# Fitting a helical minibinder to a DUF1653 protein

Our target was a bacterial protein containing DUF1653, a domain of unknown function, and the sequence here may be just one domain of it.

Target sequence: MNKGDDKPNYPAAGVYEHYKSAPTDRRYYQVLGTARHTETDEALVVYVPLYVTPEHTGLRLQVRPLAMFCETVQHNGKTIPRFQYIGPEL

Starting minibinder, 93 residues: SAERERMQALYLAMLRVVLRLAVNPGAARDFRRNARRKARRYRLSPEQILGLGSIEPARLRALILRAQGPTMEETLREIQRLVREGAEAARNQ

A model of the two together, with the target as the first chain:
């Protein structure tokens, strides 16, 4: 198994903003890195939301498939990233 | 409630620093050397920033890797404990 033959396009660690983020309800995420799902071989982006909700108040270490994290969406007539890189910190 | 809102703001401010330093331990020096500037950016006290910047990175990563269980209150208490230890260590330098 030759790990060095694959060059996936992994998102940089740092802060990202979800496309549905709004001035009154900012949706920022701290990306920590990527992981591999051992059963499906799918790359997963690992992150922590930088906001709380009534339903989820603790530290939430979450994952999302790499392809879905990196895709673009149609929003208000524009093609934009689902998650937009903001920088290494807010 | 006003108390809960203040707790949420403090938690999120400290969490932002914890996540930054856990992923990029090299940034800790900047936090220690520029505590007043970082305090304004993160809306924390300079002592809190100094404490956060003085915590061993492995302890920050261990806190993050607890994937389940702790509430915001429990997590904040643990962060604050580590901050006090870090600030004390910095004063003993």
């Amino acid at each position: 198994m030759n790990k060095g033959d694959d060059k996936p396009n992994y998102p940089a660690a740092g802060v990202y903003e979800h496309y549905k983020s709004a001035p009154t309800d900012r949706r920022y995420y701290q990306v920590l890195g990527t992981a591999r799902h051992t059963e499906t071989d799918e790359a997963l982006v690992v992150y922590v939301p930088l906001y709380v909700t009534p339903e989820h108040t603790g530290l939430r270490l979450q994952v999302r498939p790499l392809a879905m994290f990196c895709e673009t969406v149609q929003h208000n007539g524009k093609t934009i990233p689902r998650f937009q890189y903001i920088g290494p910190e807010l | 409630s006003a108390e809960r809102e203040r707790m949420q703001a403090l938690y999120l401010a400290m969490l932002r620093v914890v996540l930054r330093l856990a992923v990029n331990p090299g940034a800790a020096r900047d936090f220690r050397r520029n505590a007043r500037r970082k305090a304004r950016r993160y809306r924390l006290s300079p002592e809190q920033i100094l404490g956060l910047g003085s915590i061993e990175p492995a302890r920050l990563r261990a806190l993050i890797l607890r994937a389940q269980g702790p509430t915001m209150e429990e997590t904040l208490r643990e962060i604050q404990r580590l901050v006090r230890e870090g600030a004390e260590a910095a004063r003993n330098q």

The site on the target combined the strand residues Q30, L32, V48 and P49 with loop residues, chiefly L50 to V52, E55 to L61 and P88 to L90. Every structure and every change in binding that follows was computed, and none was confirmed by measurement. Each candidate was made from the running best and compared with it.

## 1. A87L

We began in the binder's sixth helix, where A87 had no lasting contact with the target. Should the binder carry A87L, the prediction went, its affinity would hold about steady.

The leucine did not engage the target either. Elsewhere, binder T75 met target L59 and binder R20 left target P88, with little net effect. We kept the starting design.

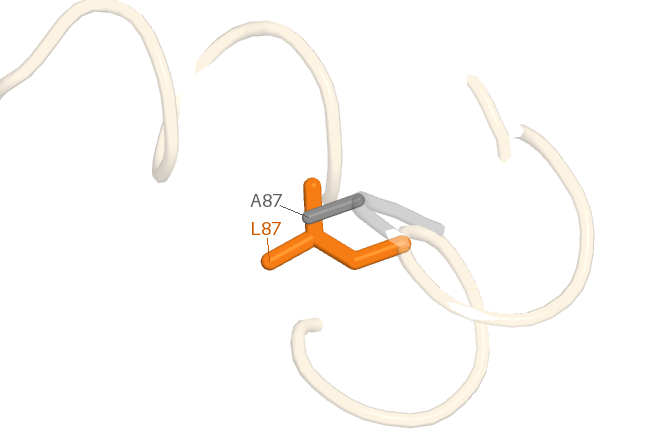
A87L, with no target residue near enough to draw; in the close-ups the old side chain is gray, the new one orange and target residues blue. Here and below, any dashes link polar atoms that lie close in one sampled model; some don't hold up in repeat predictions, and the text doesn't count them.

## 2. G51A

Binder G51 lay in the fourth helix and was also out of touch with the target. With G51A, the modelled binder held the target more firmly, and this became the running best.

The alanine made no contact of its own, but binder L15 now reached target L50 and binder T75 reached target L59, while binder R20 left target P88. Alanine favors a helix more than glycine does, so it may have steadied the fold behind the interface.

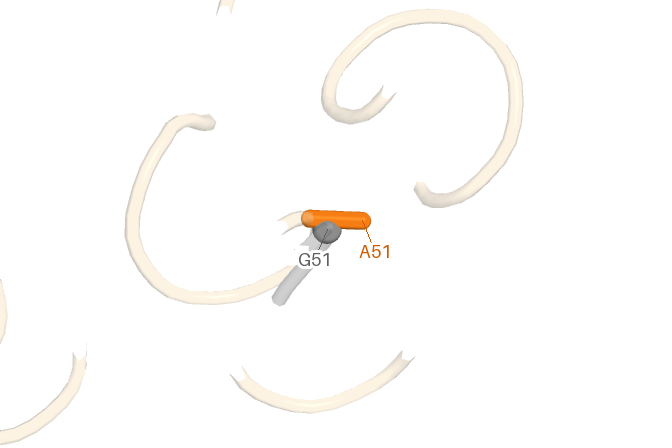
G51A, with no target residue close enough to be drawn.

## 3. L12Q

In the binder's first helix, L12 rested against target L50 and Y51. The predicted binding call for L12Q was a large loss, and we kept the leucine.

Glutamine only grazed target L50, Y51 and V52. Those side chains offer a largely nonpolar surface, and a polar amide probably covered it poorly.

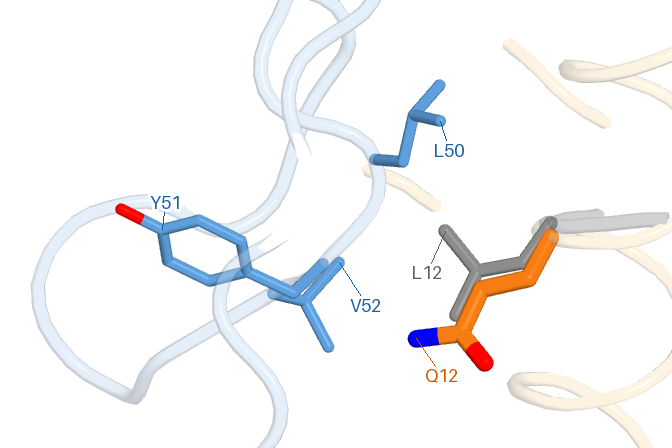
L12Q beside target L50, Y51 and V52.

## 4. Q8G and R41K

Binder Q8, in the first helix, touched target V52. Binder R41, in the third, lay against target E89, formed a salt bridge with it, and hydrogen-bonded to the backbone of target E89 and L90. For the target, Q8G with R41K was computed to be strongly unfavorable, so neither went forward.

Glycine made no contact. Lysine still touched E89 and bonded to the L90 backbone, but lost the salt bridge and the bond to the E89 backbone. Binder A67 also left target L59. Arginine's broad tip can serve several partners at once, which may have mattered, though glycine could equally have weakened the first helix.

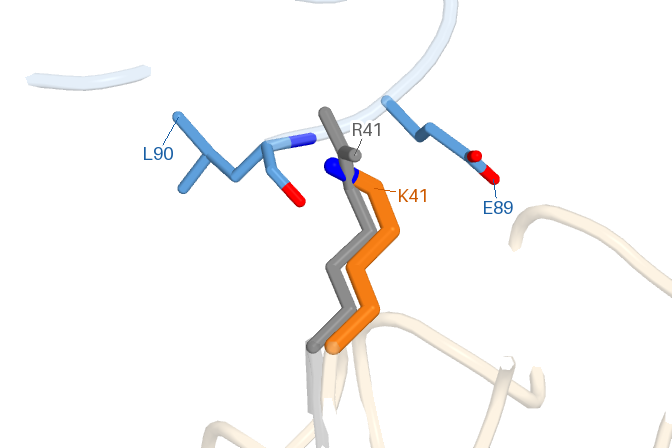
R41K beside target E89 and L90.

## 5. R16Y

Binder R16, in the first helix, leaned on target L50 and L90 and hydrogen-bonded to the L90 backbone. Against the running best, R16Y was predicted to lose on binding by a wide margin, and arginine stayed.

The complex could no longer be modelled reliably, so there were no new contacts to read. Presumably a rigid ring could not replace a flexible chain that both covered the leucines and delivered a hydrogen bond.

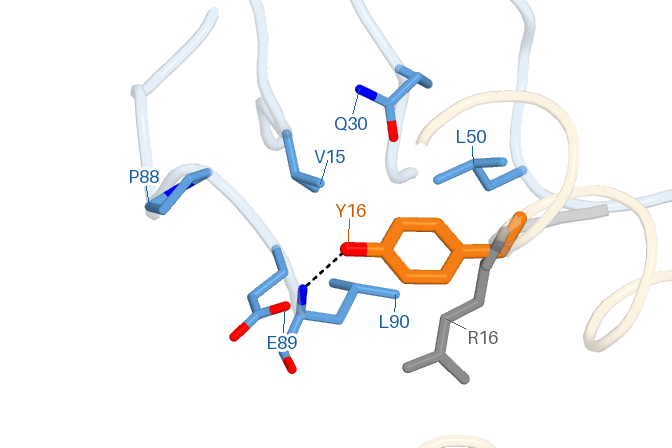
R16Y with target V15, Q30, L50, P88, E89 and L90.

## 6. R20I and T75I

Binder R20, in the first helix, formed a salt bridge with target E89, while binder T75, in the sixth, touched target L59. Provided both R20I and T75I were present, the binder's hold was expected to loosen sharply. We dropped the pair.

This candidate's placement on the target was uncertain. Isoleucine cannot form a salt bridge, which made R20I a natural suspect, but the two mutations were not separated.

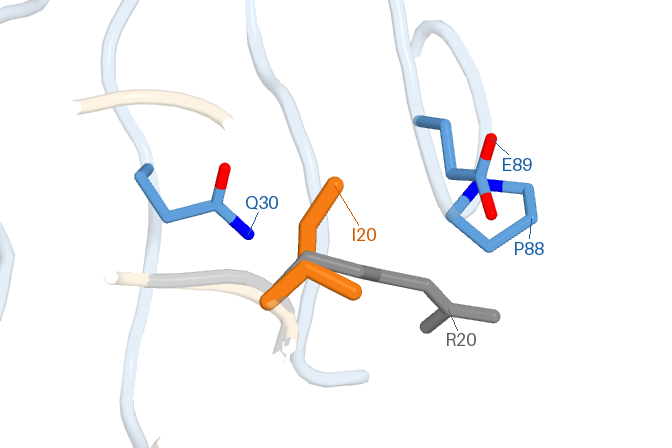
R20I with target Q30, P88 and E89.

## 7. Y11H

Binder Y11, in the first helix, sat against target V52 and hydrogen-bonded to the backbone of target L59. Should the binder carry Y11H, its predicted affinity would fall, so we kept tyrosine.

Histidine touched target G58 instead and made neither original contact. Binder M72 gained a backbone hydrogen bond to target T57, and binder L15 left target L50. The shorter side chain probably could not put a donor where tyrosine's hydroxyl had been.

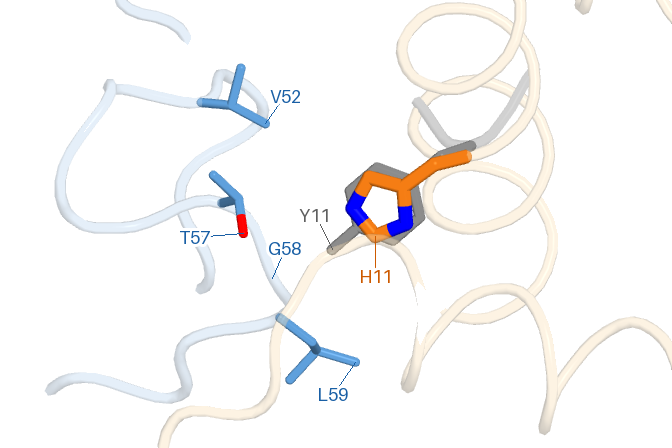
Y11H with target V52, T57, G58 and L59.

## 8. A27S and N34H

Neither binder A27, in the second helix, nor binder N34, in a loop, had a persistent contact with the target. With A27S and N34H, the binder held the target less firmly in the prediction, and we set both aside.

The new residues stayed clear of the target too, and binder L15 lost touch with target L50. The contacts offered little explanation, although a change in the binder's own fold was possible.

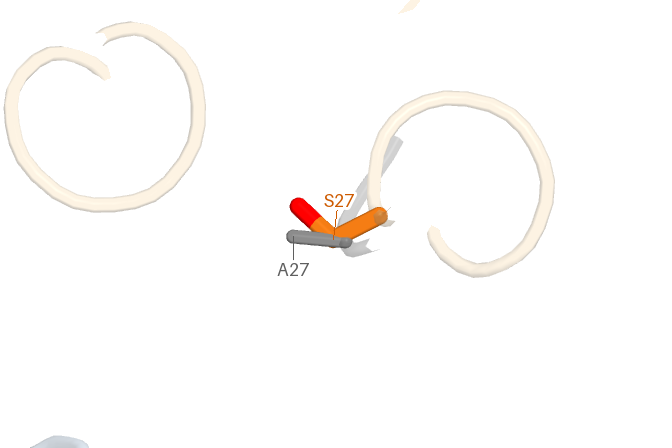
A27S, with no target residue within drawing range.

## 9. V17A and L52F

Binder V17, in the first helix, and binder L52, in the fourth, likewise took no regular part in the interface. The computed binding call for V17A with L52F was a gain, and both entered the running best.

Neither new side chain engaged the target. Binder L15 left target L50, and binder D30 came close to the similarly charged target E89, so the contacts did not account for the gain. Perhaps the binder's helices fitted together better, but neither mutation could be credited alone.

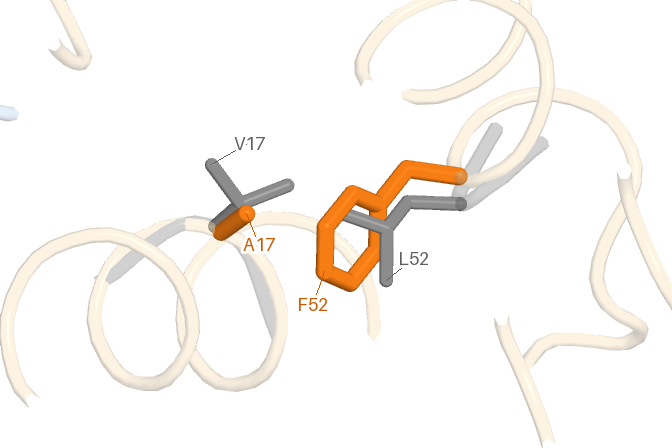
V17A and L52F, with no target residue near enough to show.

## 10. L19G

From the first helix, binder L19 covered the target's strand residues Q30, L32 and V48. For the target, L19G was predicted to be highly unfavorable, and leucine stayed.

No trustworthy arrangement of the complex emerged. Removing the side chain would be expected to leave a gap over a mostly hydrophobic patch, and glycine may also have destabilized the helix.

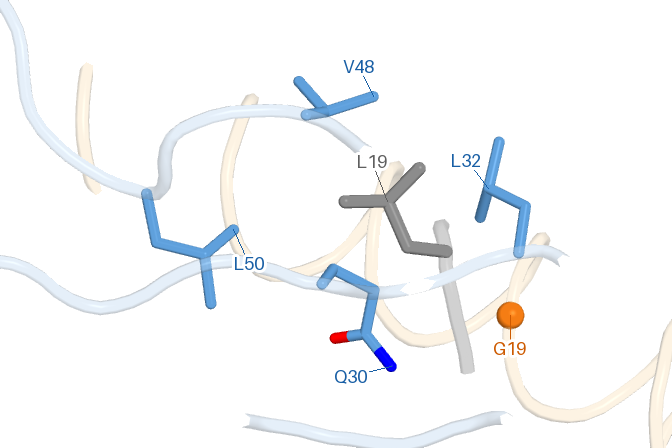
L19G with target Q30, L32, V48 and L50.

## 11. R4I

Near the start of the first helix, binder R4 just brushed target T57. Against the running best, R4I was predicted roughly to tie on binding, and we did not adopt it.

Isoleucine made no sustained contact, while binder L15 met target L50 and binder I64 met target L59. The arginine's glancing touch had apparently contributed little.

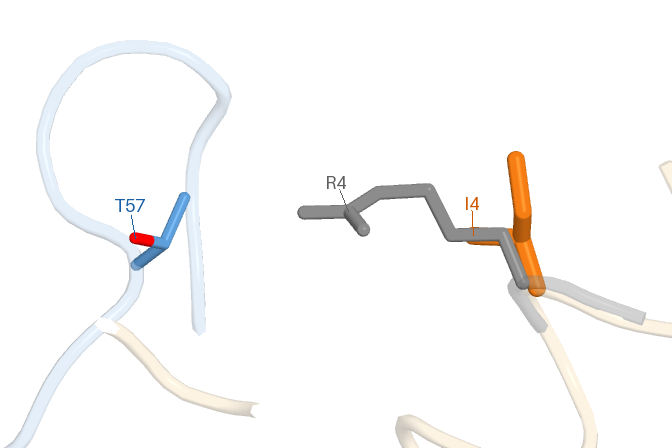
R4I near target T57.

## 12. L15Y

Binder L15, in the middle of the first helix, nestled against target L59. Provided L15Y was present, the modelled hold loosened greatly, so we retained leucine.

The binder could not be placed with confidence. Tyrosine is longer than leucine and ends in a polar hydroxyl, and it probably did not fit the space beside target L59.

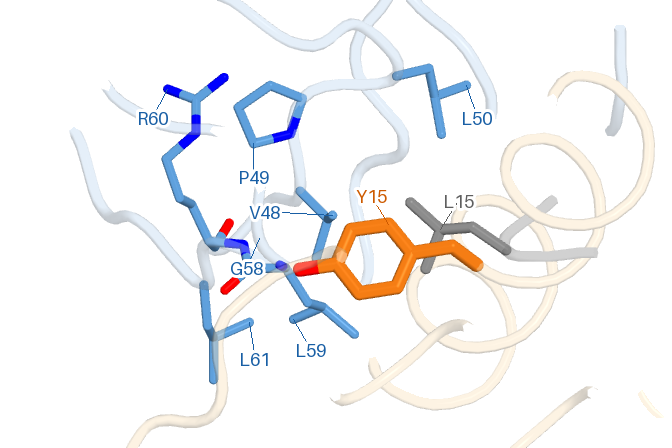
L15Y laid onto the earlier design's pose, with target V48, P49, L50, G58, L59, R60 and L61.

## 13. A35P and A87L

Binder A35, in the third helix, and binder A87, in the sixth, both stood apart from the target. Should the binder carry A35P and A87L, its affinity was expected to stay about level. The running best remained as it was.

Neither replacement reached the target, though binder D30 moved away from target E89. Proline often disrupts helices, but it may have been tolerated because this position lay at the helix's beginning.

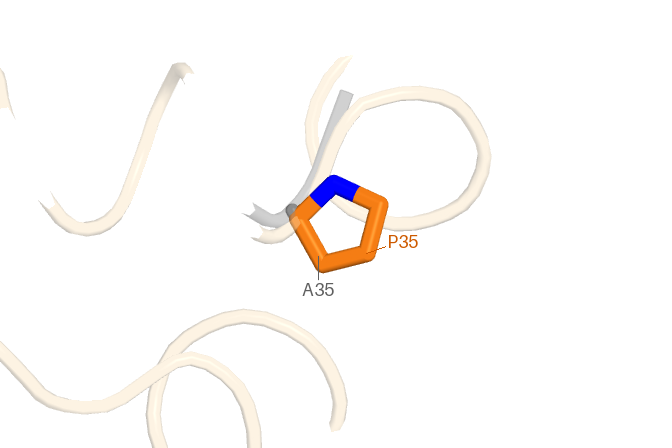
A35P, with no target residue close enough to appear.

## 14. R20D

We returned to binder R20 and its salt bridge with target E89, this time with a single mutation. With R20D, the binder was predicted to hold the target far less firmly, and arginine stayed.

Aspartate put a negative charge beside the negative E89. Binder Y42 stopped resting against that glutamate, binder D30 moved off it, and binder I64 left target L61, although binder L15 regained target L50. Attraction had probably become repulsion. Together with the candidate containing R20I, this suggested that the position needed its positive charge.

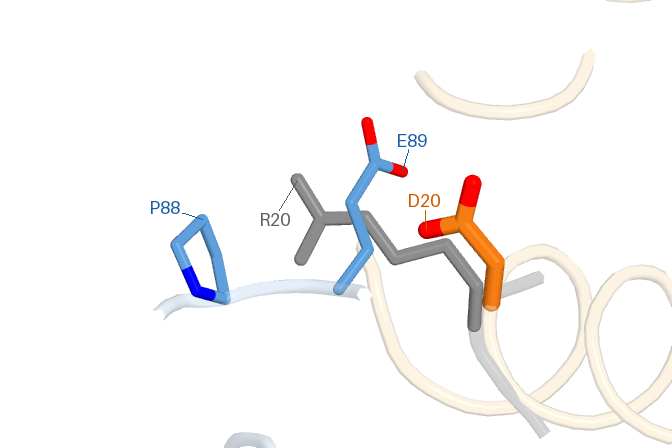
R20D beside target P88 and E89.

## 15. A67M and M72Y

Binder A67, in the loop before the sixth helix, touched target L59. Binder M72, within that helix, lay against target T57 and shared a backbone hydrogen bond with it. The predicted call for A67M with M72Y was a gain in binding, and the pair joined the running best.

Methionine only skimmed L59, and tyrosine kept both interactions with T57. Around them, binder G69 gained a backbone-to-backbone hydrogen bond with target L59, binder Q68 met target L61, and binder Y11 met target G58. Binder Q8 and Y11 both left target V52. The pair may have seated the binder's loop better along the target's, though we could not tell which mutation was responsible.

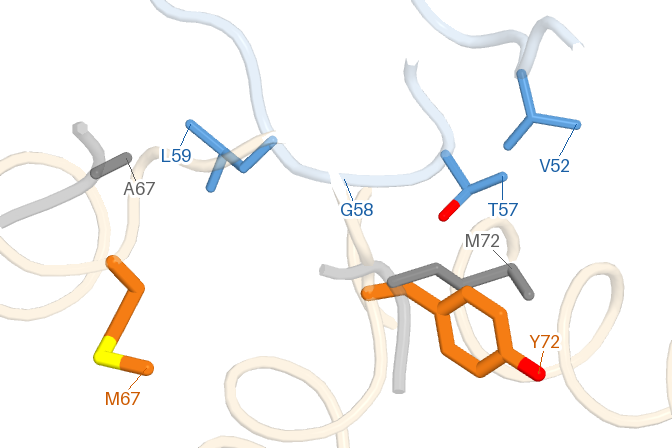
M72Y and A67M with target V52, T57, G58 and L59.

## 16. Y11W and Q68D

Binder Y11 now touched target G58 and still bonded to the backbone of target L59. In the binder's loop, Q68 lay against target L61 and hydrogen-bonded to its backbone. For the target, Y11W with Q68D was computed to be very unfavorable, and we kept neither.

Tryptophan touched target V52, G58 and L59 but, like histidine earlier, lacked the hydrogen bond. Aspartate lost hold of L61, binder P70 and Y72 lost backbone hydrogen bonds to target T57, and binder D30 moved away from target E89. Broader contact seemingly did not make up for the missing bonds, but either mutation could have driven the loss.

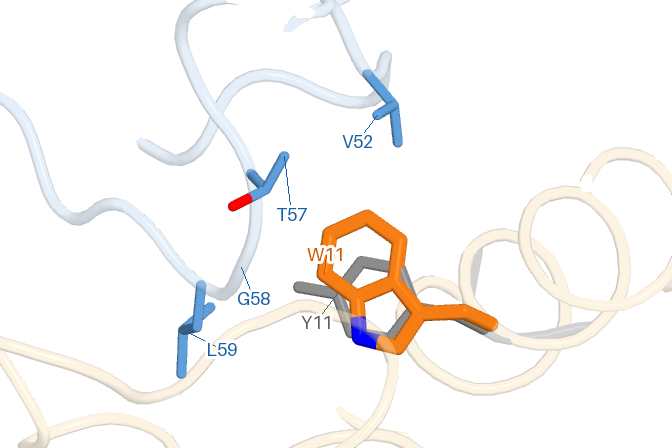
Y11W with target V52, T57, G58 and L59.

## What this target asked of a binder

The best design overall was candidate 15, carrying V17A, G51A, L52F, A67M and M72Y. It was predicted to bind far better than the starting design, with a confidently modelled interface.

Final sequence: SAERERMQALYLAMLRAVLRLAVNPGAARDFRRNARRKARRYRLSPEQILAFGSIEPARLRALILRMQGPTYEETLREIQRLVREGAEAARNQ

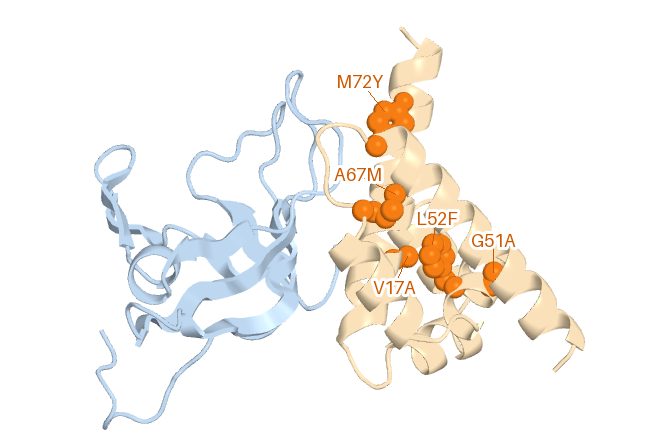
The final complex, with the target pale blue, the binder pale orange and the side chains that differ from the start as orange spheres.

The predictions favored a first helix with well-fitted hydrophobic side chains: binder L12 against target Y51 and V52, L15 against target L59, and L19 and V23 over the target's strand surface around L32. They also favored positive charge around target E89, supplied by binder R20, K38 and R41, with binder Y42 adding a hydrogen bond and binder R16 holding the neighboring target L90.

Along the target loop from T57 to L61, they favored hydrogen bonds involving the backbone, made by binder Y11, Q68, G69, P70 and Y72. Gains also came from mutations away from the interface, possibly through support for the fold.

The changes to avoid, on these predictions, were glutamine at binder position 12, tyrosine at 15 or 16, glycine at 19, a negative charge at 20, and rings at 11 that gave up tyrosine's hydrogen bond.